Sequence changes in a minibinder directed at a YqaJ viral recombinase domain-containing protein

The target is a bacterial YqaJ viral recombinase domain-containing protein.

Target sequence: MMTKEPAMPFTIVDLEQGTEVWREWRYGGVGASDAPAIMRENPWKSLAQLRAEREFGKRPASQTVRSSRAMARGVALEPEARAAYNRLTGHSVFPLCLQSNAHEWMRCSLDGICLDTGTAVEIKCGTGSYNSTAKNQRVPRHYYGQLQHTLAVTGFAAMDFFCYLPGRRPITINCARDEKYIERLISAEARFWESLGRG

Starting minibinder: MRKEEYIEALERLEKRSKDEEHKGLFKKLIKILENYKEDKGLSKDDKSVILRVLQILLVTHNPDSDGIMRFINLILKKSR

A model of the two together, with the target as the first chain:
């Protein structure tokens, strides 16, 4: 075997979010947004619901009209929010897909990453996320696993949680890497992935 | 930093590299940058080369790599 450069904690995956190839890749592993359900911290989706989605390859139609509308608005606002983040911080984050080298099933689609500064950001454009974060000045519990999953994949020491609504002052919360949580997270995700019989 | 300065930095990295595959990738990136026009975008093959170089630069800790990574992040931002 030829000698290799020192291993990075991740491999860059050249996929554009929203494409069919990206969806297939995303569902071929565990994504950051799956982490809260796996850790039993997602009040809207149980672990059992997530498992059912992944076994049958179907997205649940478990949304109210209001919930559907809020989701669509958040997706539409994300580019504007990312531009605002870059203006406020001076970074040049862009979306990028990563796959863990330590755990091939462990994947994430970052809303923003700036590799020259080691910056990662999770962007939320929902009223609920904004209000909760503004009130408590911390990452909501049901998003914590998503951030720690991203930190586990990237190897970064911290990342930003950025709440954006047009007409309101954006909120930035820096979230430090939590090694004990990540150990539990990786263990839970490995068990989840193995339970799907993907082998 | 001007495009020529990034090319010069890549040339220094290429010269220092002991890995022939990495040298080849640095040479390809130099050519991509010499011909890059914002309004034409990047081919799929060019994007792949850029991402491969970016992966290499993440483990390289010197001043040349920092500037190149910033420039590459900008190009990738505009193309994604």
């Amino acid at each position: 075997m030829m000698t290799k450069e020192p291993a990075m904690p991740f491999t860059i995956v050249d996929l554009e979010q929203g494409t069919e190839v990206w969806r297939e890749w995303r569902y071929g592993g565990v994504g950051a947004s799956d982490a809260p359900a796996i850790m039993r911290e997602n009040p809207w989706k149980s672990l059992a619901q997530l498992r059912a989605e992944r076994e049958f390859g179907k997205r649940p139609a478990s949304q109210t009209v209001r919930s559907s509308r809020a989701m669509a608005r958040g997706v539409a606002l994300e580019p504007e929010a990312r531009a605002a983040y870059n203006r406020l911080t001076g970074h040049s984050v862009f979306p990028l897909c990563l796959q863990s080298n330590a755990h091939e099933w462990m994947r994430c689609s970052l809303d923003g990453i700036c590799l020259d500064t080691g910056t990662a950001v999770e962007i939320k454009c929902g009223t609920g996320s904004y209000n909760s974060t503004a009130k408590n000045q911390r990452v909501p519990r049901h998003y914590y696993g998503q951030l720690q999953h991203t930190l586990a994949v990237t190897g970064f020491a911290a990342m930003d949680f950025f709440c954006y609504l047009p007409g309101r002052r954006p909120i930035t919360i820096n979230c430090a890497r939590d090694e004990k949580y990540i150990e539990r997270l990786i263990s839970a995700e490995a068990r989840f992935w193995e339970s799907l019989g993907r082998g | 930093m001007r495009k020529e300065e990034y090319i010069e930095a890549l040339e220094r990295l290429e010269k220092r590299s002991k890995d022939e595959e990495h040298k080849g990738l640095f040479k390809k990136l130099i050519k991509i940058l010499e011909n890059y026009k914002e309004d034409k975008g990047l081919s799929k093959d060019d994007k792949s080369v850029i991402l491969r170089v970016l992966q290499i630069l993440l483990v390289t800790h010197n001043p040349d790599s920092d500037g190149i990574m910033r420039f590459i992040n900008l190009i990738l931002k505009k193309s994604r």

Every structure and every effect on binding described here is a computational prediction, not a measurement.

The first design carries Asp66Asn, which seems, in the prediction, to enhance affinity over the starting sequence. The starting binder cannot be placed reliably on the target, and Asn66, in the binder's fourth helix, makes no persistent contact with it. Removing a negative charge may help indirectly, but the contacts offer no explanation. This design becomes the parent, the best sequence so far, on which further mutations are made.

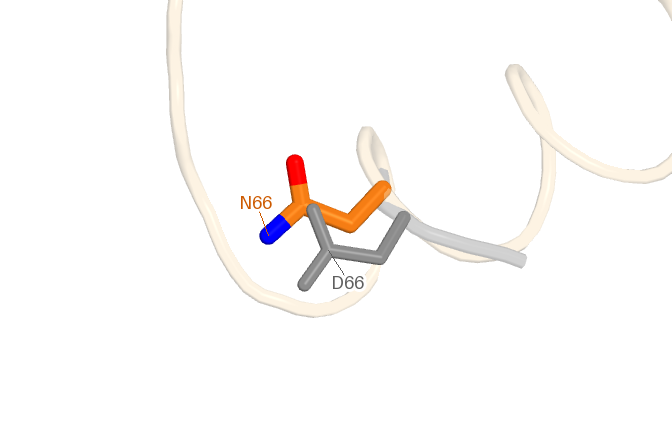
Asp66Asn, with the old side chain in gray and the new in orange; target residues, blue in the close-ups, are too distant to be drawn here. Here and below, any dashes link polar atoms that lie close in one sampled model; the text goes by what most predictions agree on, which may be fewer bonds.

Ser48Asn/Arg70Tyr/Leu76Met, when placed in the parent, shifts predicted binding very unfavorably. In the parent, Ser48 of the third helix grazes target Asp14, while in the fourth helix Arg70 forms a salt bridge with target Asp116 and Leu76 rests against target Phe94. The variant has no dependable binding mode. Tyrosine cannot replace the charge of Arg70, which is one possible cause, but the mutations cannot be judged separately. The parent is kept.

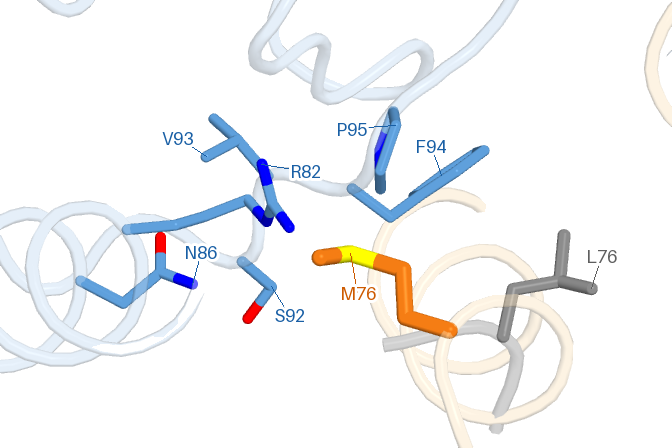
Leu76Met, overlaid on the parent's pose, with target Arg82, Asn86 and Ser92 to Pro95.

If Val59Gly goes ahead, the parent is expected to be outperformed as a binder. Val59, in the third helix, lies against Met8 in a loop near the target's N-terminus, whereas glycine only brushes it. Less contact, from a residue that usually destabilizes helices, does not readily explain a gain, although it suggests that this contact is dispensable. Gly59 is carried forward.

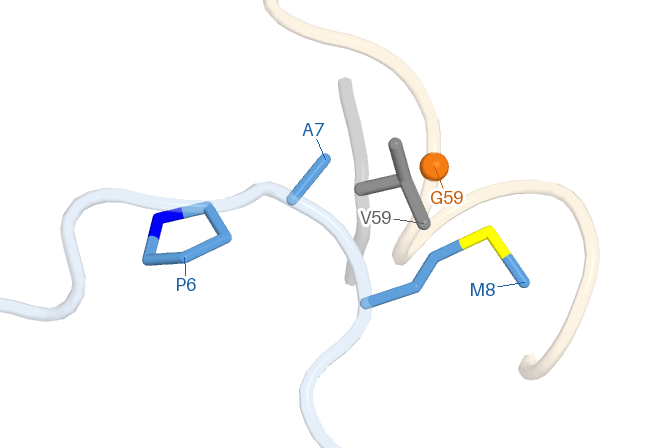
Val59Gly beside target Pro6, Ala7 and Met8.

With Asn73Gly/Leu74Gln/Leu76Val, predicted binding goes down. The parent's Asn73, in the fourth helix, hydrogen-bonds to the backbone of target Ser92 and Leu115 and lies against Phe94 and Cys114; glycine retains only a faint contact with Phe94. Gln74 skims target Ser92 much as leucine does, and Val76 still meets Phe94. Position 73 shows the clearest loss, but glycine and valine are both poorer helix formers than the residues they replace, so the cost may be shared. The design is set aside.

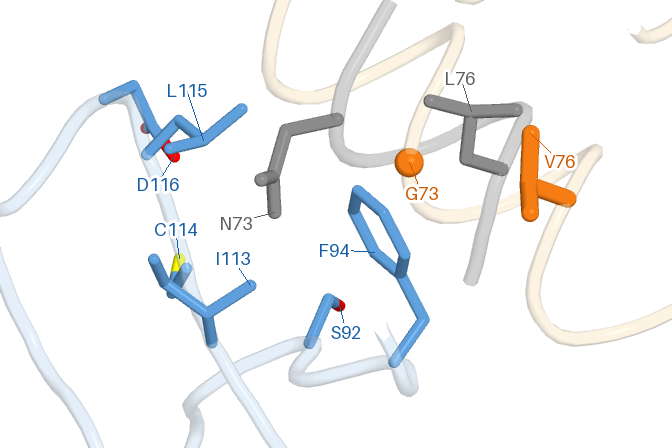
Asn73Gly and Leu76Val with target Ser92, Phe94 and Ile113 to Asp116.

Comparing Asn73Tyr/Leu74Asn with the parent gives the parent a large predicted advantage. The backbone hydrogen bonds and packing of Asn73, and the light touch of Leu74 on target Ser92, give way to a complex that cannot be modelled with confidence. A tyrosine ring may be too large for the space beside target Phe94 and Cys114, though the polar replacement of Leu74 could also disturb the binder. Neither mutation is retained.

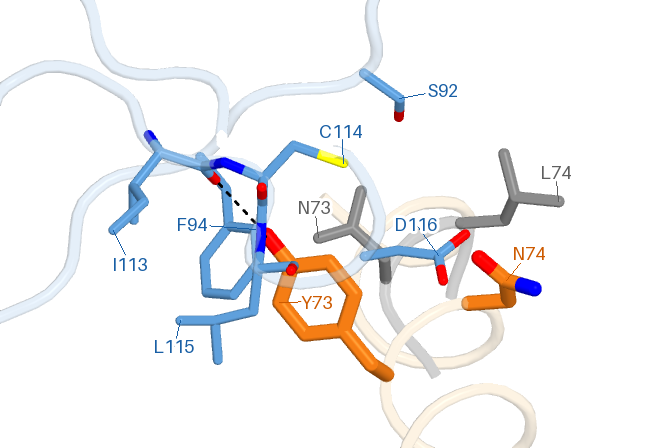
Asn73Tyr and Leu74Asn with target Ser92, Phe94 and Ile113 to Asp116.

Arg80Glu appears to enhance the computed affinity. The binder's last residue lies in a loop, where arginine finds no lasting partner on the target. Glutamate instead settles against target Pro95. The shorter side chain, the reversed charge or both may suit this spot better, and Glu80 joins the parent.

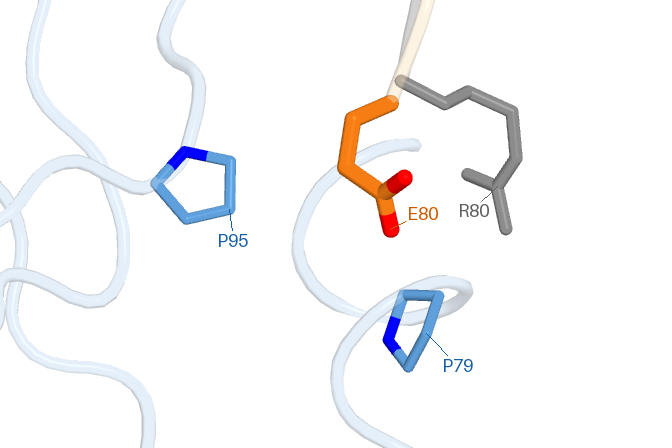
Arg80Glu near target Pro79 and Pro95.

Introduced into the parent, Leu58Ile leaves predicted binding about where it was. Leucine and isoleucine at this third-helix position both fit against target Met8, Phe10 and Leu115. This hydrophobic patch seems to accept either isomer, regardless of where the side chain branches. The parent keeps Leu58.

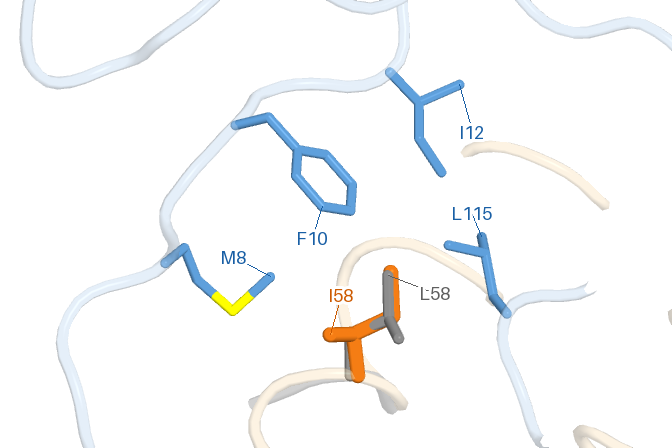
Leu58Ile among target Met8, Phe10, Ile12 and Leu115.

If Leu51Lys is made, the parent is predicted to remain by far the better binder. Leu51, in the third helix, sits against the target's strand residues Ile12 and Leu96 and against Asp14. With lysine, no reliable complex emerges. Although Asp14 might offer a charge partner, the likely cost of placing an ammonium group between hydrophobic side chains seems to dominate. Because the mutation is made alone, it marks position 51 as sensitive, and leucine stays.

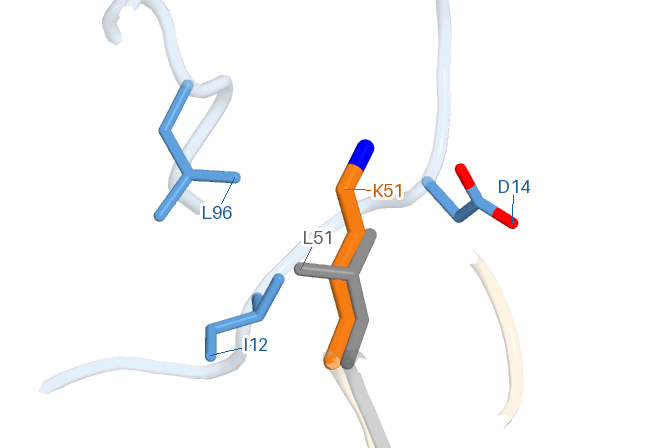
Leu51Lys, overlaid on the parent's pose, with target Ile12, Asp14 and Leu96.

With Arg70Lys, predicted binding stays essentially put. Arg70 lies against Asp116, in a target loop, in this parent's model, while lysine only just reaches it. Both residues are positive, so a general attraction to the aspartate may suffice without close packing. Arg70 is retained.

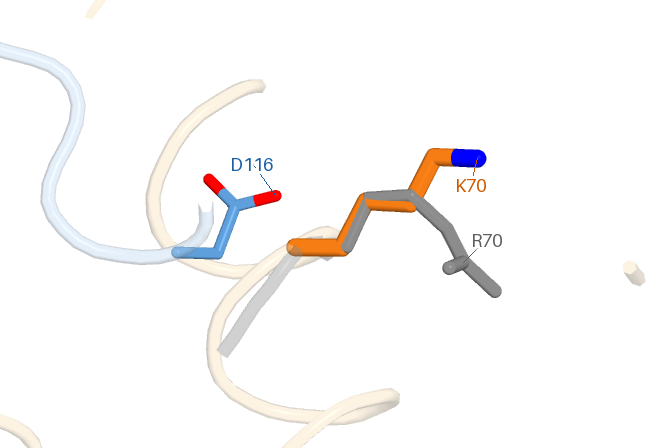
Arg70Lys beside target Asp116.

Ser48Thr/Leu51Lys/Asn73Glu, set against the parent, is at a large predicted disadvantage. In the parent, Ser48 grazes target Asp14, Leu51 covers Ile12, Asp14 and Leu96, and Asn73 meets Phe94 and Cys114 while hydrogen-bonding to Asp116. The variant cannot be positioned with confidence. Glu73 might repel Asp116, but Leu51Lys alone already produces such a collapse, so little can be learned about the other mutations. The parent is unchanged.

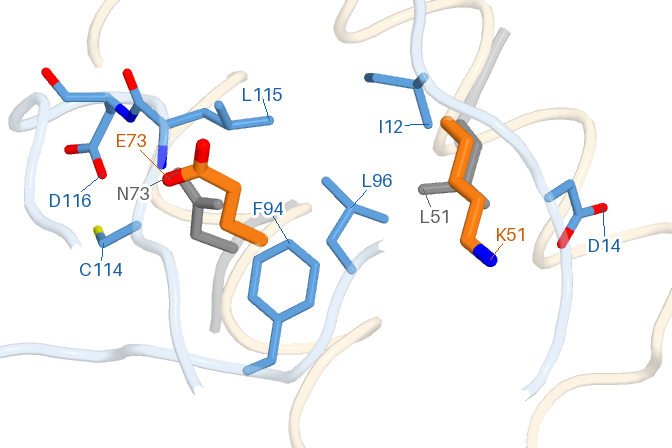
Asn73Glu and Leu51Lys, overlaid on the parent's pose, with target residues including Ile12, Phe94, Leu96 and Asp116.

Leu58Ile/Lys77Ala seems to raise the modelled affinity. Ile58 preserves the contacts of leucine with target Met8, Phe10 and Leu115, and Ala77, in the fourth helix, rests on target Ser92 as lysine does. Since Leu58Ile alone is neutral in the same parent, the gain probably comes from Lys77Ala, by itself or in concert with Ile58. The contacts do not show why, though alanine favors a helix and maintains the contact without a long, charged side chain. Both mutations are carried forward.

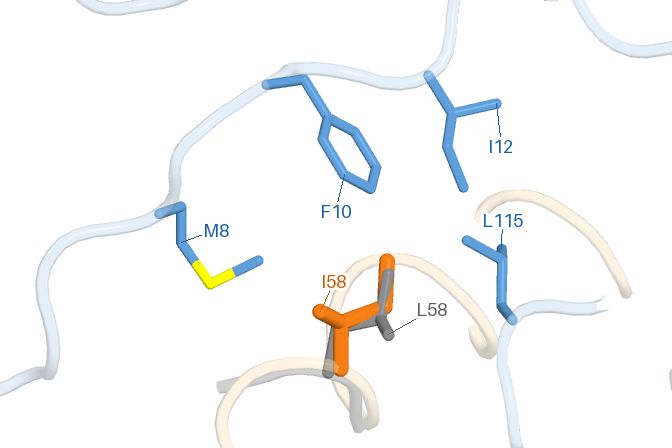
Leu58Ile with target Met8, Phe10, Ile12 and Leu115.

Met69Leu/Leu76Phe/Ala77Glu, once placed in the parent, shifts predicted binding unfavorably. Met69, in the fourth helix, reaches target Leu115 and Asp116, but leucine reaches only Asp116. Phe76 keeps the contact with target Phe94, and Glu77 packs against and hydrogen-bonds to both Ser92 and Asn86, the latter in a target helix. Elsewhere, binder Leu51 parts from Leu96 and binder Glu80 from Pro95. The new polar contacts apparently fail to repay the lost packing, perhaps because larger side chains displace the binder. No single mutation can be blamed, and none is kept.

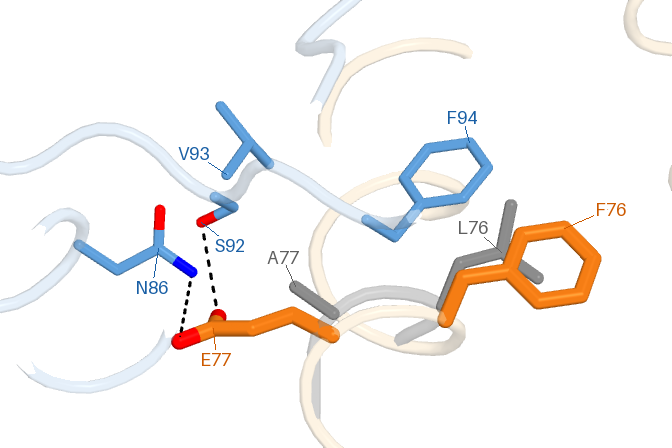
Ala77Glu and Leu76Phe with target Asn86, Ser92, Val93 and Phe94.

If Glu80Gln goes ahead, the parent is expected to be roughly matched as a binder. In this parent, Glu80 forms a salt bridge with target Arg82 as well as lying against Pro95. Glutamine gives up the salt bridge and keeps the proline contact, which suggests that the negative charge contributes little. Glu80 remains.

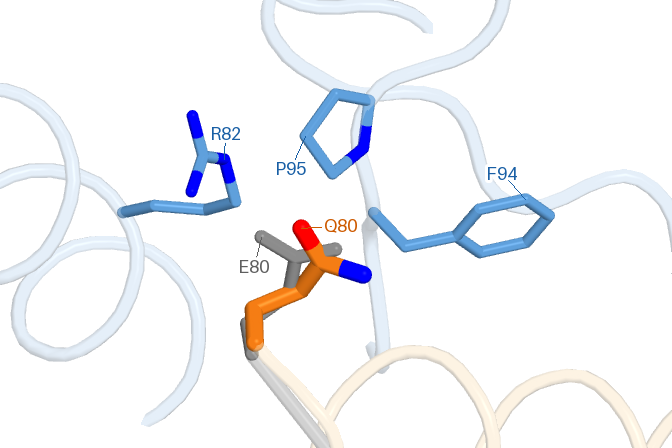
Glu80Gln with target Arg82, Phe94 and Pro95.

With Leu74Ile, computed binding holds about steady. Either residue makes only glancing contact with target Ser92, consistent with a position at the margin of the interface where similar hydrophobic side chains are interchangeable. The parent keeps Leu74.

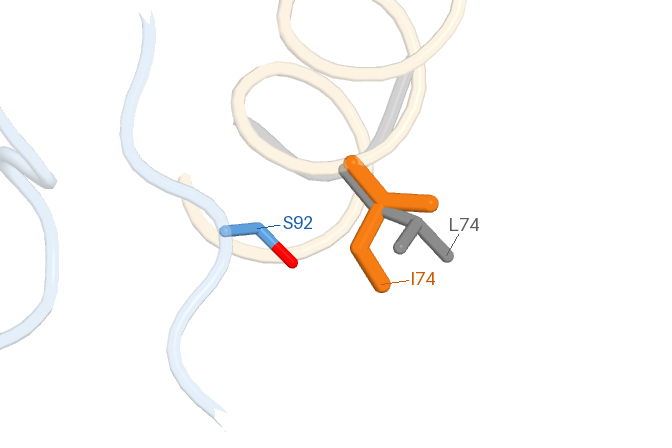
Leu74Ile beside target Ser92.

Asn73Ser against the parent is, by prediction, close to a tie. Asn73 here contacts target Phe94 and Cys114 and hydrogen-bonds to Asp116 and the backbone of Leu115; serine keeps only the contact with Phe94. Binder Leu54 also loses target Ile12, and binder Met69 loses Leu115. That so much can go at no clear cost implies that the asparagine's hydrogen bonds are not essential, and that their loss alone is unlikely to explain the earlier declines involving this position. The mutation is not adopted.

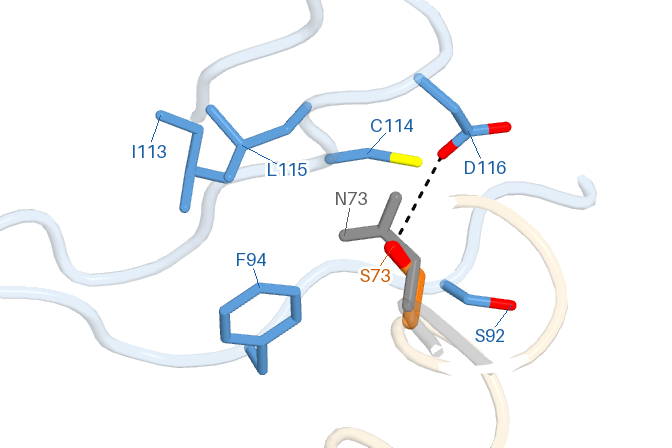
Asn73Ser with target Ser92, Phe94 and Ile113 to Asp116.

Thr60Met/Asn73Ser/Leu74Ile appears to enhance predicted affinity. Neither threonine nor methionine at position 60, in the third helix, holds a contact with the target. Ser73 again keeps only Phe94 of the asparagine's partners, Ile74 still skims Ser92, and binder Met69 again loses target Leu115. The contacts therefore do not account for the gain. Asn73Ser and Leu74Ile are each neutral alone, which points to Thr60Met, perhaps through methionine's greater helix propensity, or to a joint effect; Thr60Met is not tested by itself. All three enter the parent.

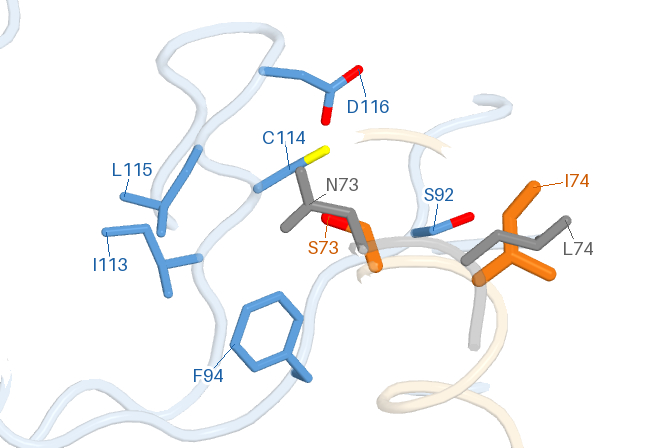
Asn73Ser and Leu74Ile with target Ser92, Phe94 and Ile113 to Asp116.

Glu80Gln, placed in this new parent, leaves predicted binding much where it was. Glu80 now only brushes target Pro79 and Pro95, whereas glutamine lies against Pro95 and hydrogen-bonds to Arg82. Binder Ser73 also gains a hydrogen bond to target Asp116. These additions bring no clear benefit, again suggesting that glutamate and glutamine serve equally at the terminus. Glu80 is kept.

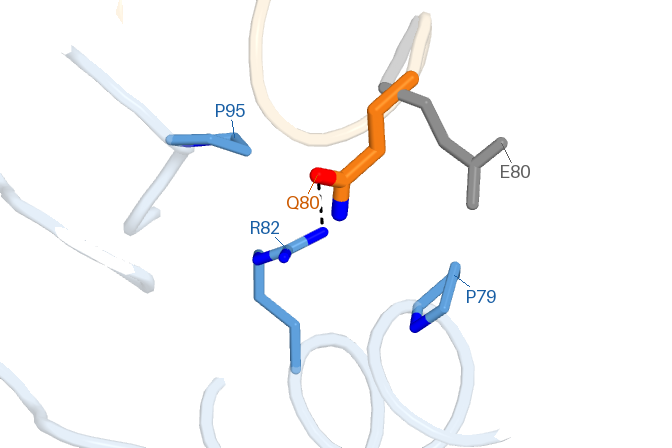
Glu80Gln with target Pro79, Arg82 and Pro95.

The best design overall is thus Val59Gly/Leu58Ile/Thr60Met/Asp66Asn/Asn73Ser/Leu74Ile/Lys77Ala/Arg80Glu. It is predicted to bind far better than the starting sequence, and its interface is modelled with confidence.

Final minibinder: MRKEEYIEALERLEKRSKDEEHKGLFKKLIKILENYKEDKGLSKDDKSVILRVLQILIGMHNPDSNGIMRFISIILAKSE

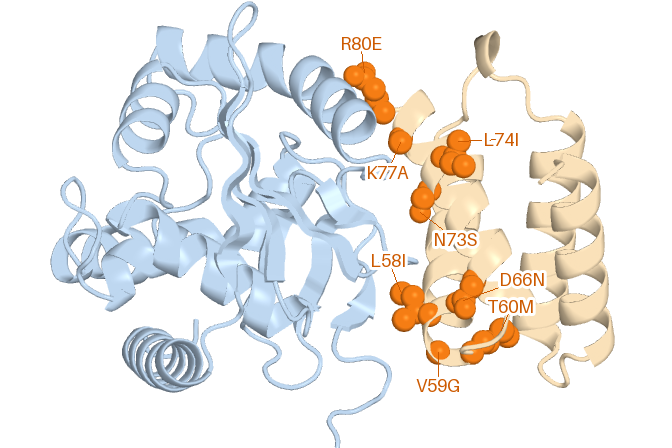
The final complex, with the target in pale blue, the binder in pale orange and side chains that differ from the start as orange spheres.

The predictions favor a binder that covers the target's hydrophobic residues with two helices. From the third helix, Leu51 meets target Ile12, Asp14 and Leu96, Leu54 meets Phe94 and Leu115, and Ile58 meets Phe10, Ile12 and Leu115. Aliphatic side chains suit these positions, with leucine or isoleucine acceptable at 58. Polar residues complete this face: Gln55 hydrogen-bonds to the target backbone at Phe10 and Ile12, and Ser48 to Asp14, although neither is tested alone. From the fourth helix, Ser73 and Leu76 rest on target Phe94, Ala77 on Ser92, and Met69 and Arg70 on Asp116, with which the arginine forms a salt bridge. The models favor a small polar residue at 73 and alanine at 77, accept arginine or lysine at 70, and suggest glutamate or glutamine in place of arginine at 80. They also favor Asn66 and Gly59, for reasons the contacts leave open.

The clearest thing to avoid is lysine at 51. Glycine or tyrosine at 73, tyrosine at 70, and larger residues at 76 and 77 also warrant caution, though each appears only in combination with other mutations. Added hydrogen bonds do not by themselves improve predicted binding here, and the models give no reason to trade hydrophobic packing for them.